# Reviewing a minibinder for an actinomycete ketoreductase

The site on this actinomycete ketoreductase poses a problem of mixed chemistry. Nonpolar side chains lie among arginines and exposed backbone, spread over loops and short helical stretches. A binder must cover the greasy patches while leaving the polar groups either water or a partner.

Target sequence: MDMGLTGRRVLVTGGSSGIGAAVARAYADEGARVALTYRGGDEAAERLARELGAGRHAAMAVRYSLGEPDTVESAVATVTERWGGVDVLVANAVRWAPRRAPGTRFEEVASGDWRGFLDDNLAPTLRTVQLVVAGMRARSWGRIVLISSHVALDGHRGQEFYGAAKSALHGFARSLAWDVGRDGVLVNVVCPGLTTTERVLTGLPDEIRERELGSTPTGRLSSPEDIAGAVLFLGSAANANTTGQTLTVSGGR

Starting binder, 65 residues in three helices: SLEEVKKEAFEAEKKAMEKASKQFNDEAAEEIFNLYFLYDRYGGDSKALWEAFLKFIEKFVKENL

The predicted pose of the binder on its target:
Amino acid sequence: MDMGLTGRRVLVTGGSSGIGAAVARAYADEGARVALTYRGGDEAAERLARELGAGRHAAMAVRYSLGEPDTVESAVATVTERWGGVDVLVANAVRWAPRRAPGTRFEEVASGDWRGFLDDNLAPTLRTVQLVVAGMRARSWGRIVLISSHVALDGHRGQEFYGAAKSALHGFARSLAWDVGRDGVLVNVVCPGLTTTERVLTGLPDEIRERELGSTPTGRLSSPEDIAGAVLFLGSAANANTTGQTLTVSGGR
Amino acid sequence: SLEEVKKEAFEAEKKAMEKASKQFNDEAAEEIFNLYFLYDRYGGDSKALWEAFLKFIEKFVKENL
């Protein structure tokens, strides 16, 4: 299957580790030019960018912090100035924060705390989409893949606002698909199931590990590479007509 | 008591996530988030499992942060 990605300009937010890094590698392996973002501490991001740029296609690391709106603007501006635009956006950046404290009732959460969380984890992603979509329309080709979470579908105690921020992406993508689809811009969501590292998995008590795996039809957790495969397809020319959809990649969980 | 251990576990998660965030170690922050999630989902009312969480998080922070 030809992904049609040679020379395409790909922006992966939160691209220096985990799912984002696996996505960046997958696009680079297909011959795309890859801009990956980091929030701070640029060494891992710059090292990955040098690795991916060792071939014929360019790669770069760009600072992008969800809590700093100016970096959202400047990251897209940098890619646009250097490469002429963005063909594929993978919106993967997350600002991790502790969940609601045990013993705190939902209604006791200060309004400023959860408003700030939504301002950090939803609004900058929507703005990033705004910044890239006009160029995609003008070229009659674009792919937008938003990374949600299994929490948006399953819920989890104390994660009401994280779930709200992630589930908002589903309705956003469906509505945006109506607006941009006839311009050749496809918009989809990937919901990763629990995706974690070997060092976490091996340290779990047998009871916990066995219950999580036993509730998973494939019997295993998804790797970052499993998620990246679905993202790559949706964010490629091989995706001819899938848009407005939410795809769960969880082994069936 | 179970409630005391669960409160202690939450504070340990919070401190570990804050430390990872200050180091810009988003992989560790996500790992800590997922670890707590699994213990909360499946370990709920087991004091022994929450005590195991406390040991795990202490070792994880020492070795990785």

All structures and binding effects described here are computed, not measured. Every substitution is in the binder, and each design is built from and compared with the best design so far, initially the starting binder.

## 1. F56L

The binder's Phe56, in helix 3, rests against target Gly203. With F56L, the binder is predicted to hold the target just as firmly. Leucine reaches the same glycine, so an aromatic ring seems unnecessary here. Phe56 stays.

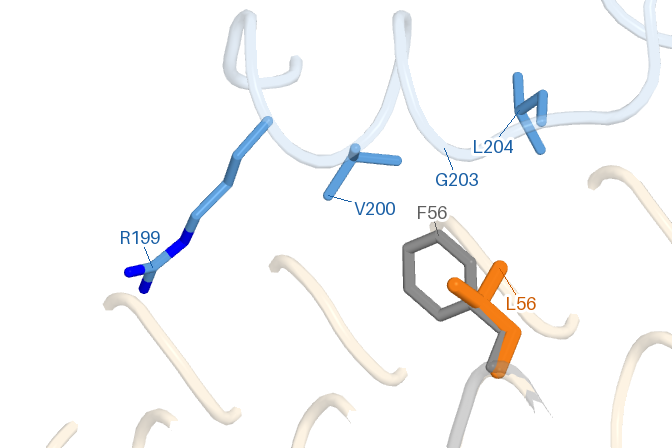
F56L beside target Arg199, Val200, Gly203 and Leu204, with the old side chain gray, the new one orange and target residues blue. Throughout, dashed lines are the polar contacts of just the one model drawn; the text counts only contacts that most of the models share.

## 2. L49M

Also in helix 3, Leu49 lies against target Pro205 and Ile208. The predicted binding verdict for L49M is steady. Methionine, more flexible but still nonpolar, covers the same pair and apparently does the same job. Leu49 is retained.

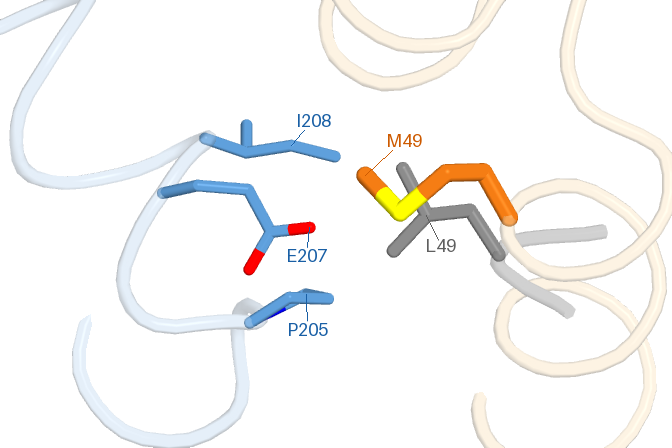
L49M with target Pro205, Glu207 and Ile208.

## 3. F10Y

Phe10, in binder helix 1, lies along the target loop from Arg99 to Pro102. In the F10Y variant, the modelled interaction is preserved. Tyrosine hydrogen-bonds to the Arg99 backbone and loses touch with Arg100. The new bond may only repay the cost of taking a hydroxyl out of water, and the substitution is not kept.

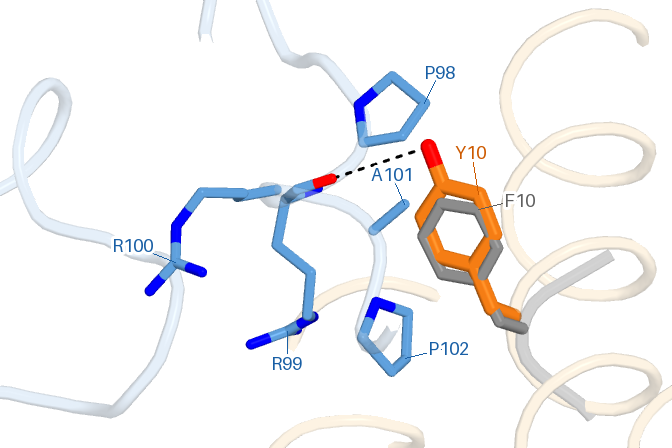
F10Y against the target loop from Pro98 to Pro102.

## 4. E27K

Glu27, in binder helix 2, only grazes target Ser17 and Thr197. If the binder undergoes E27K, its complex is expected to form as readily. Lysine sits just as lightly on those residues, which probably explains why reversing the charge matters so little. Glu27 stays.

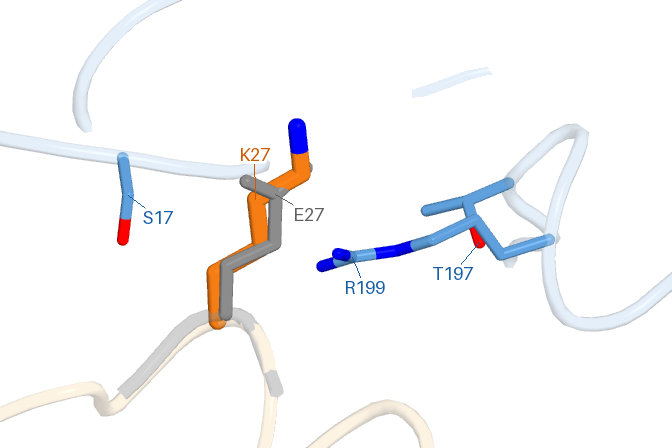
E27K near target Ser17, Thr197 and Arg199.

## 5. D26E

Asp26, near the start of helix 2, forms a salt bridge with target Arg39. With D26E, the predicted hold is unchanged. The longer acid keeps the bridge, suggesting some latitude in reach, although helix 1 gives up contacts with target Ala97 and Pro98. Asp26 is retained.

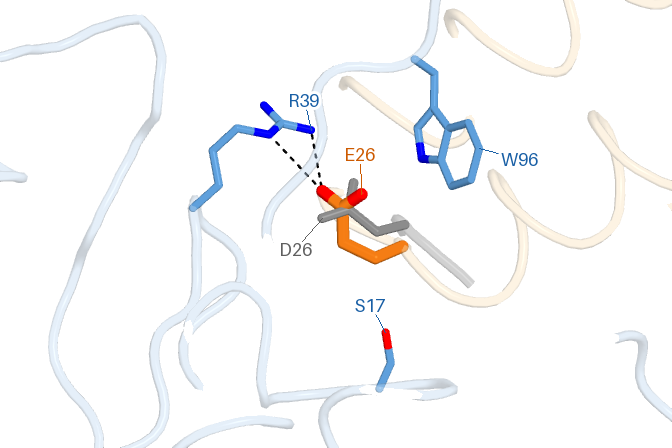
D26E with target Ser17, Arg39 and Trp96.

## 6. D40N

Asp40, in helix 2, hydrogen-bonds to target His156 and engages Arg157 through a salt bridge and a backbone hydrogen bond. For D40N, the computed binding verdict is steady. The neutral amide still touches His156 but makes none of those bonds. They may be worth little because water competes for them. The design is not carried forward.

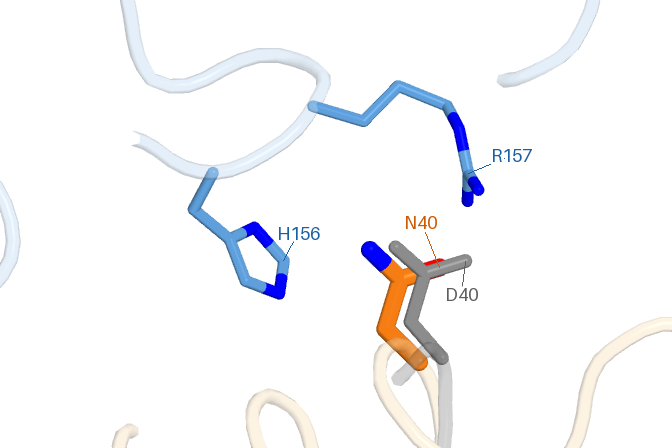
D40N beside target His156 and Arg157.

## 7. E27R

This design puts arginine in place of the binder's Glu27, which brushes target Ser17 and Thr197. In the E27R variant, the predicted interaction is greatly weakened. No reliable bound arrangement emerges, so there are no contacts to explain the loss. Since lysine is tolerated, positive charge alone is an unlikely cause; the bulkier guanidinium group might fit poorly. Glu27 stays.

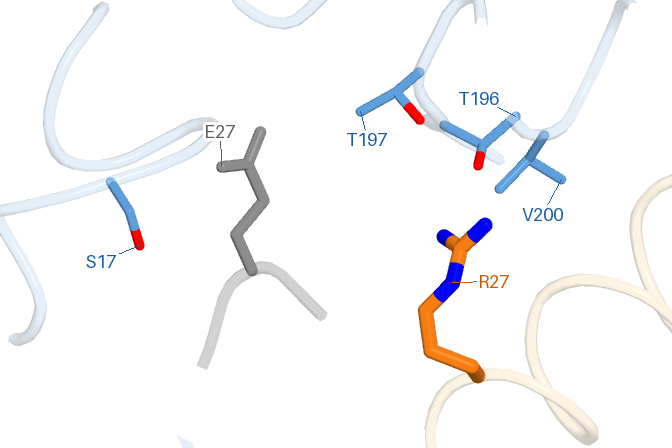
E27R laid onto the earlier design's pose, near target Ser17, Thr196, Thr197 and Val200.

## 8. F56K

Lysine replaces the binder's Phe56, the ring that meets target Gly203. With F56K, the complex is expected to form about as readily. Lysine hydrogen-bonds to the backbone of target Arg199 and Thr202, while helix 1 loses some contact with the target's Trp96 loop. Polar bonding seems to stand in for nonpolar contact without a net gain, so Phe56 remains.

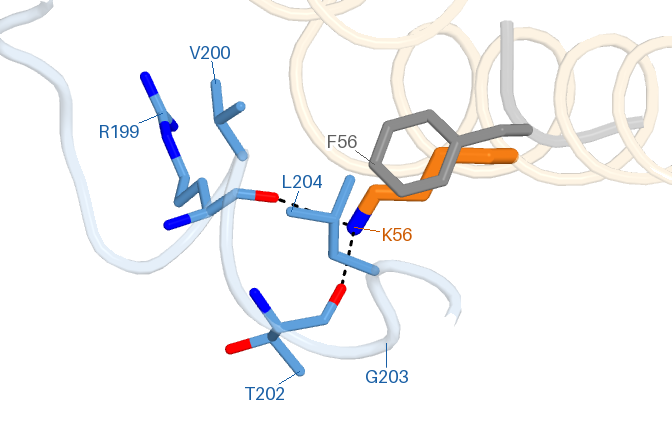
F56K with target Arg199, Val200, Thr202, Gly203 and Leu204.

## 9. F56Q

Here the same ring over target Gly203 gives way to a neutral amide. With F56Q, the binder is modelled as holding the target equally firmly. Glutamine keeps the glycine contact and hydrogen-bonds to the backbone of target Val200. The position looks exposed enough to accept either polar or nonpolar groups. The substitution is set aside.

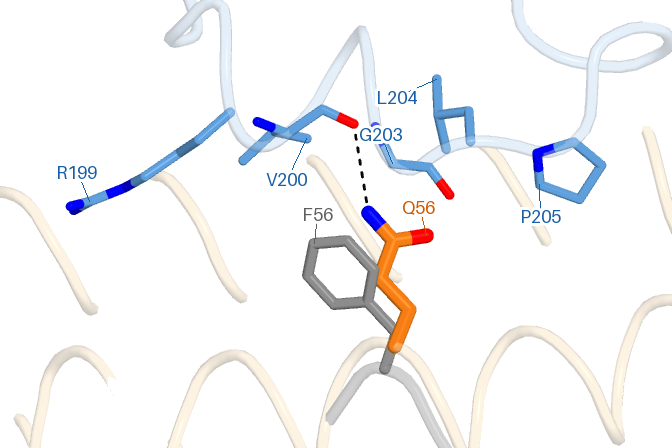
F56Q with target Arg199, Val200, Gly203, Leu204 and Pro205.

## 10. S21A

Ser21, in helix 1, hydrogen-bonds through its backbone to target Arg39. The predicted binding verdict for S21A is steady. Alanine keeps that bond, which needs no side chain, so the serine hydroxyl appears to contribute little. Ser21 stays in the best design so far.

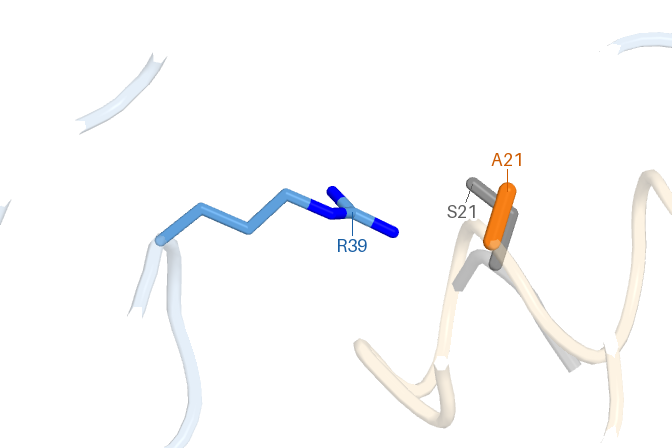
S21A beside target Arg39.

## 11. F10I

A branched aliphatic side chain replaces the binder's Phe10, which spans target Arg99 to Pro102. In the F10I variant, the computed interaction is preserved. Isoleucine reaches only Pro102, but binder Asp26, Glu27 and Phe33 gain contacts elsewhere. Either these compensate or the ring's broad coverage is dispensable. Phe10 is retained.

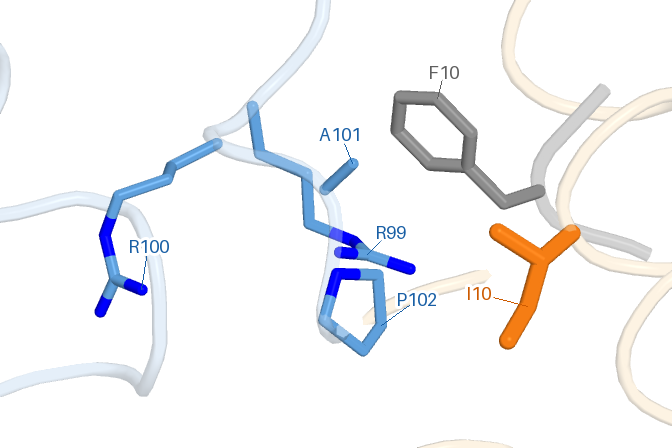
F10I against target Arg99, Arg100, Ala101 and Pro102.

## 12. S21N and Y39F

The binder's Ser21 meets target Arg39 through its backbone, and its Tyr39, in helix 2, covers target Leu204, Pro205 and Ile208. With S21N and Y39F, the complex is predicted to form more readily.

Asn21 hydrogen-bonds to target Arg39 and to the backbone of Trp96, linking separate loops. Phe39 covers the same nonpolar patch as before. An amide that both donates and accepts hydrogen bonds could help, as could removing a hydroxyl from greasy surroundings, but this design cannot separate the effects. Both substitutions enter the best design so far.

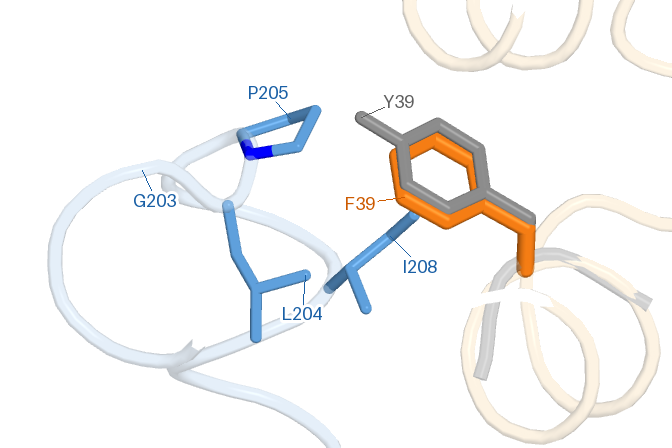
Y39F with target Gly203, Leu204, Pro205 and Ile208.

## 13. F10Y and F39W

The binder's Phe10 now touches target Arg99, Ala101 and Pro102, while Phe39 covers Leu204, Pro205 and Ile208. With F10Y and F39W, the binder is expected to hold on just as firmly. Both larger side chains keep the same partners, so the added bulk seems to find little more to grip. Neither is kept.

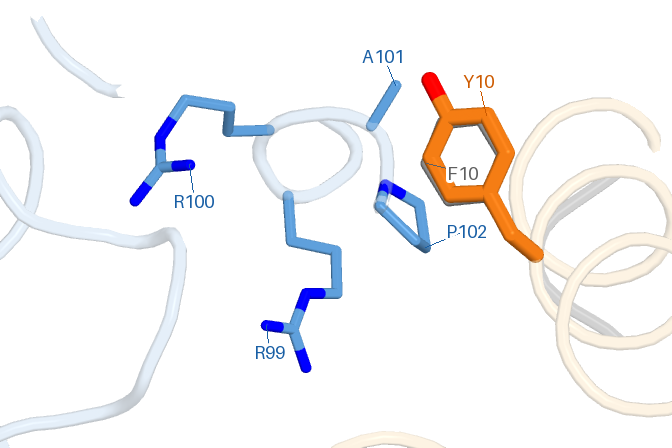
F10Y beside target Arg99, Arg100, Ala101 and Pro102.

## 14. F24Y

Phe24, in the loop joining binder helices 1 and 2, leans on target Arg39 and Gly40. The modelled binding verdict for F24Y is steady. Tyrosine extends the contact to target Gly41 but makes no hydrogen bond with the target, so its hydroxyl probably adds little. Phe24 stays.

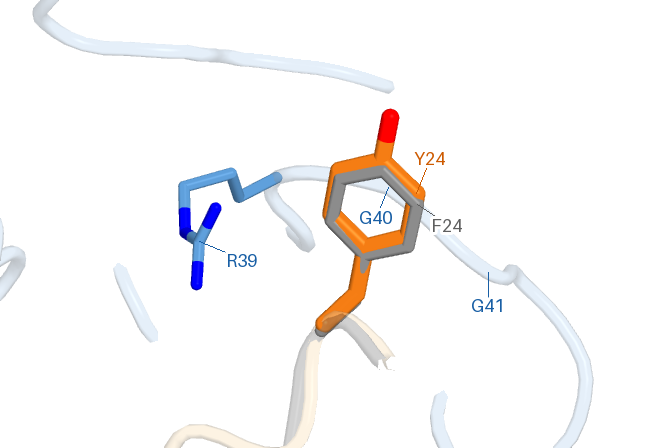
F24Y with target Arg39, Gly40 and Gly41.

## 15. F39Y and F56H

The binder's Phe39 sits over target Leu204, Pro205 and Ile208, and Phe56 touches Val200 and Gly203. In the variant with F39Y and F56H, the predicted interaction is preserved.

Tyr39 keeps the same partners. His56 hydrogen-bonds to the backbone of target Val200 and Gly203 and lies against Gly203 and Leu204. That tyrosine returns without evident cost hints that Asn21 drives the gain in design 12, though histidine could be masking a loss. Neither substitution is carried forward.

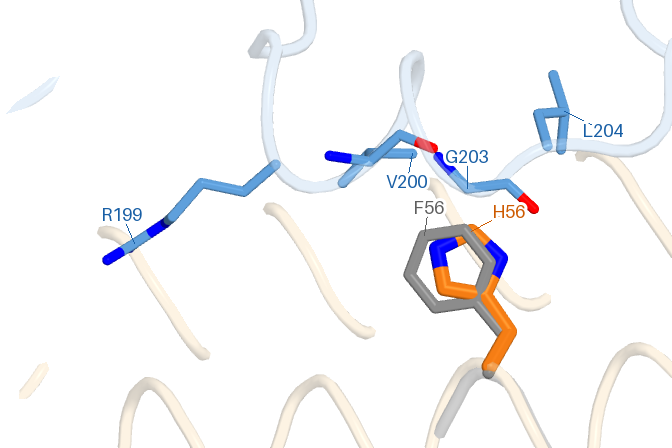
F56H with target Arg199, Val200, Gly203 and Leu204.

## 16. F56W and F60Y

In binder helix 3, Phe56 contacts target Val200 and Gly203, and Phe60 lies against Arg199. If the binder undergoes F56W and F60Y, its complex is expected to form far less readily. The model yields no trustworthy placement, leaving no contacts to interpret. Enlarging rings a helical turn apart may crowd the interface or disturb the binder's fold, but neither substitution can be blamed alone. Both phenylalanines remain.

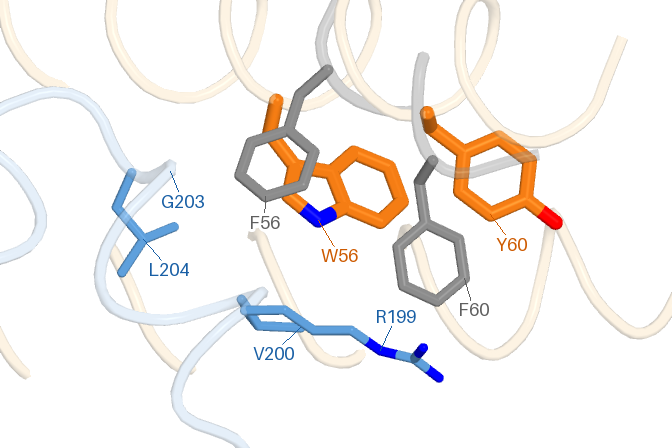
F56W and F60Y laid onto the earlier design's pose, with target Arg199, Val200, Gly203 and Leu204.

## 17. F24G

This design removes the side chain of binder Phe24, which rests on target Arg39 and Gly40. With F24G, the binder is predicted to hold the target more firmly.

Gly24 makes a backbone-to-backbone hydrogen bond with target Gly40. Nearby, binder Asn21 adds a backbone bond to Arg39, while farther off Asp40 loses its salt bridge to target Arg157. Glycine's small size and conformational freedom probably let the loop approach more closely than phenylalanine or tyrosine allows. The substitution is kept.

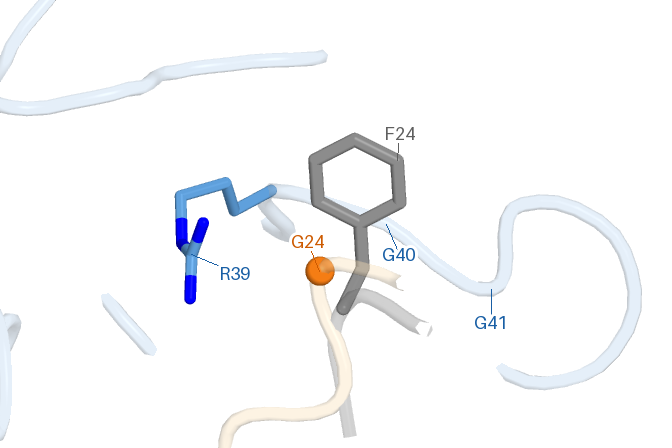
F24G beside target Arg39, Gly40 and Gly41.

## What this target wants from a binder

The best design overall carries S21N, F24G and Y39F. It is predicted to bind far better than the starting binder, with a confidently modelled interface.

Final sequence: SLEEVKKEAFEAEKKAMEKANKQGNDEAAEEIFNLYFLFDRYGGDSKALWEAFLKFIEKFVKENL

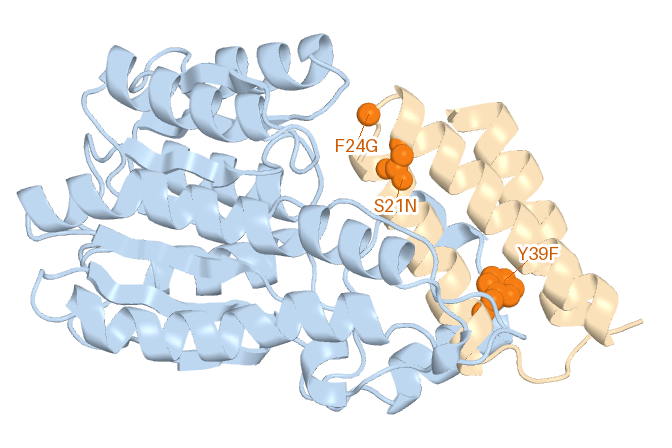
The whole final complex, with the target pale blue, the binder pale orange and the side chains that differ from the start as orange spheres.

The predictions favor close polar contact with the target's Arg39 loop: glycine at binder position 24, an acid at 26 and probably asparagine at 21. They favor nonpolar cover for the patch around target Pro205 and Ile208, with an aromatic ring at binder position 39 and leucine or methionine at 49.

Helix 2 carries much of the remaining modelled interface. Binder Phe33 meets target Trp96 and Tyr162, Phe37 meets His150, Val151 and His156, and Leu35 and Leu38 cover Val200 and Leu194, respectively. Binder Glu31 pairs with target Arg199, Asn34 bonds to the Thr195 backbone, and Tyr42 hydrogen-bonds to Glu212, Ser215 and Arg253. These binder positions are never varied, so their preferences are inferred from contacts alone.

Binder position 10 accepts aromatic or aliphatic side chains, 40 accepts an acid or its amide, and 56 takes leucine, lysine or glutamine with no predicted gain. The predictions argue against arginine at 27 and against combining tryptophan at 56 with tyrosine at 60.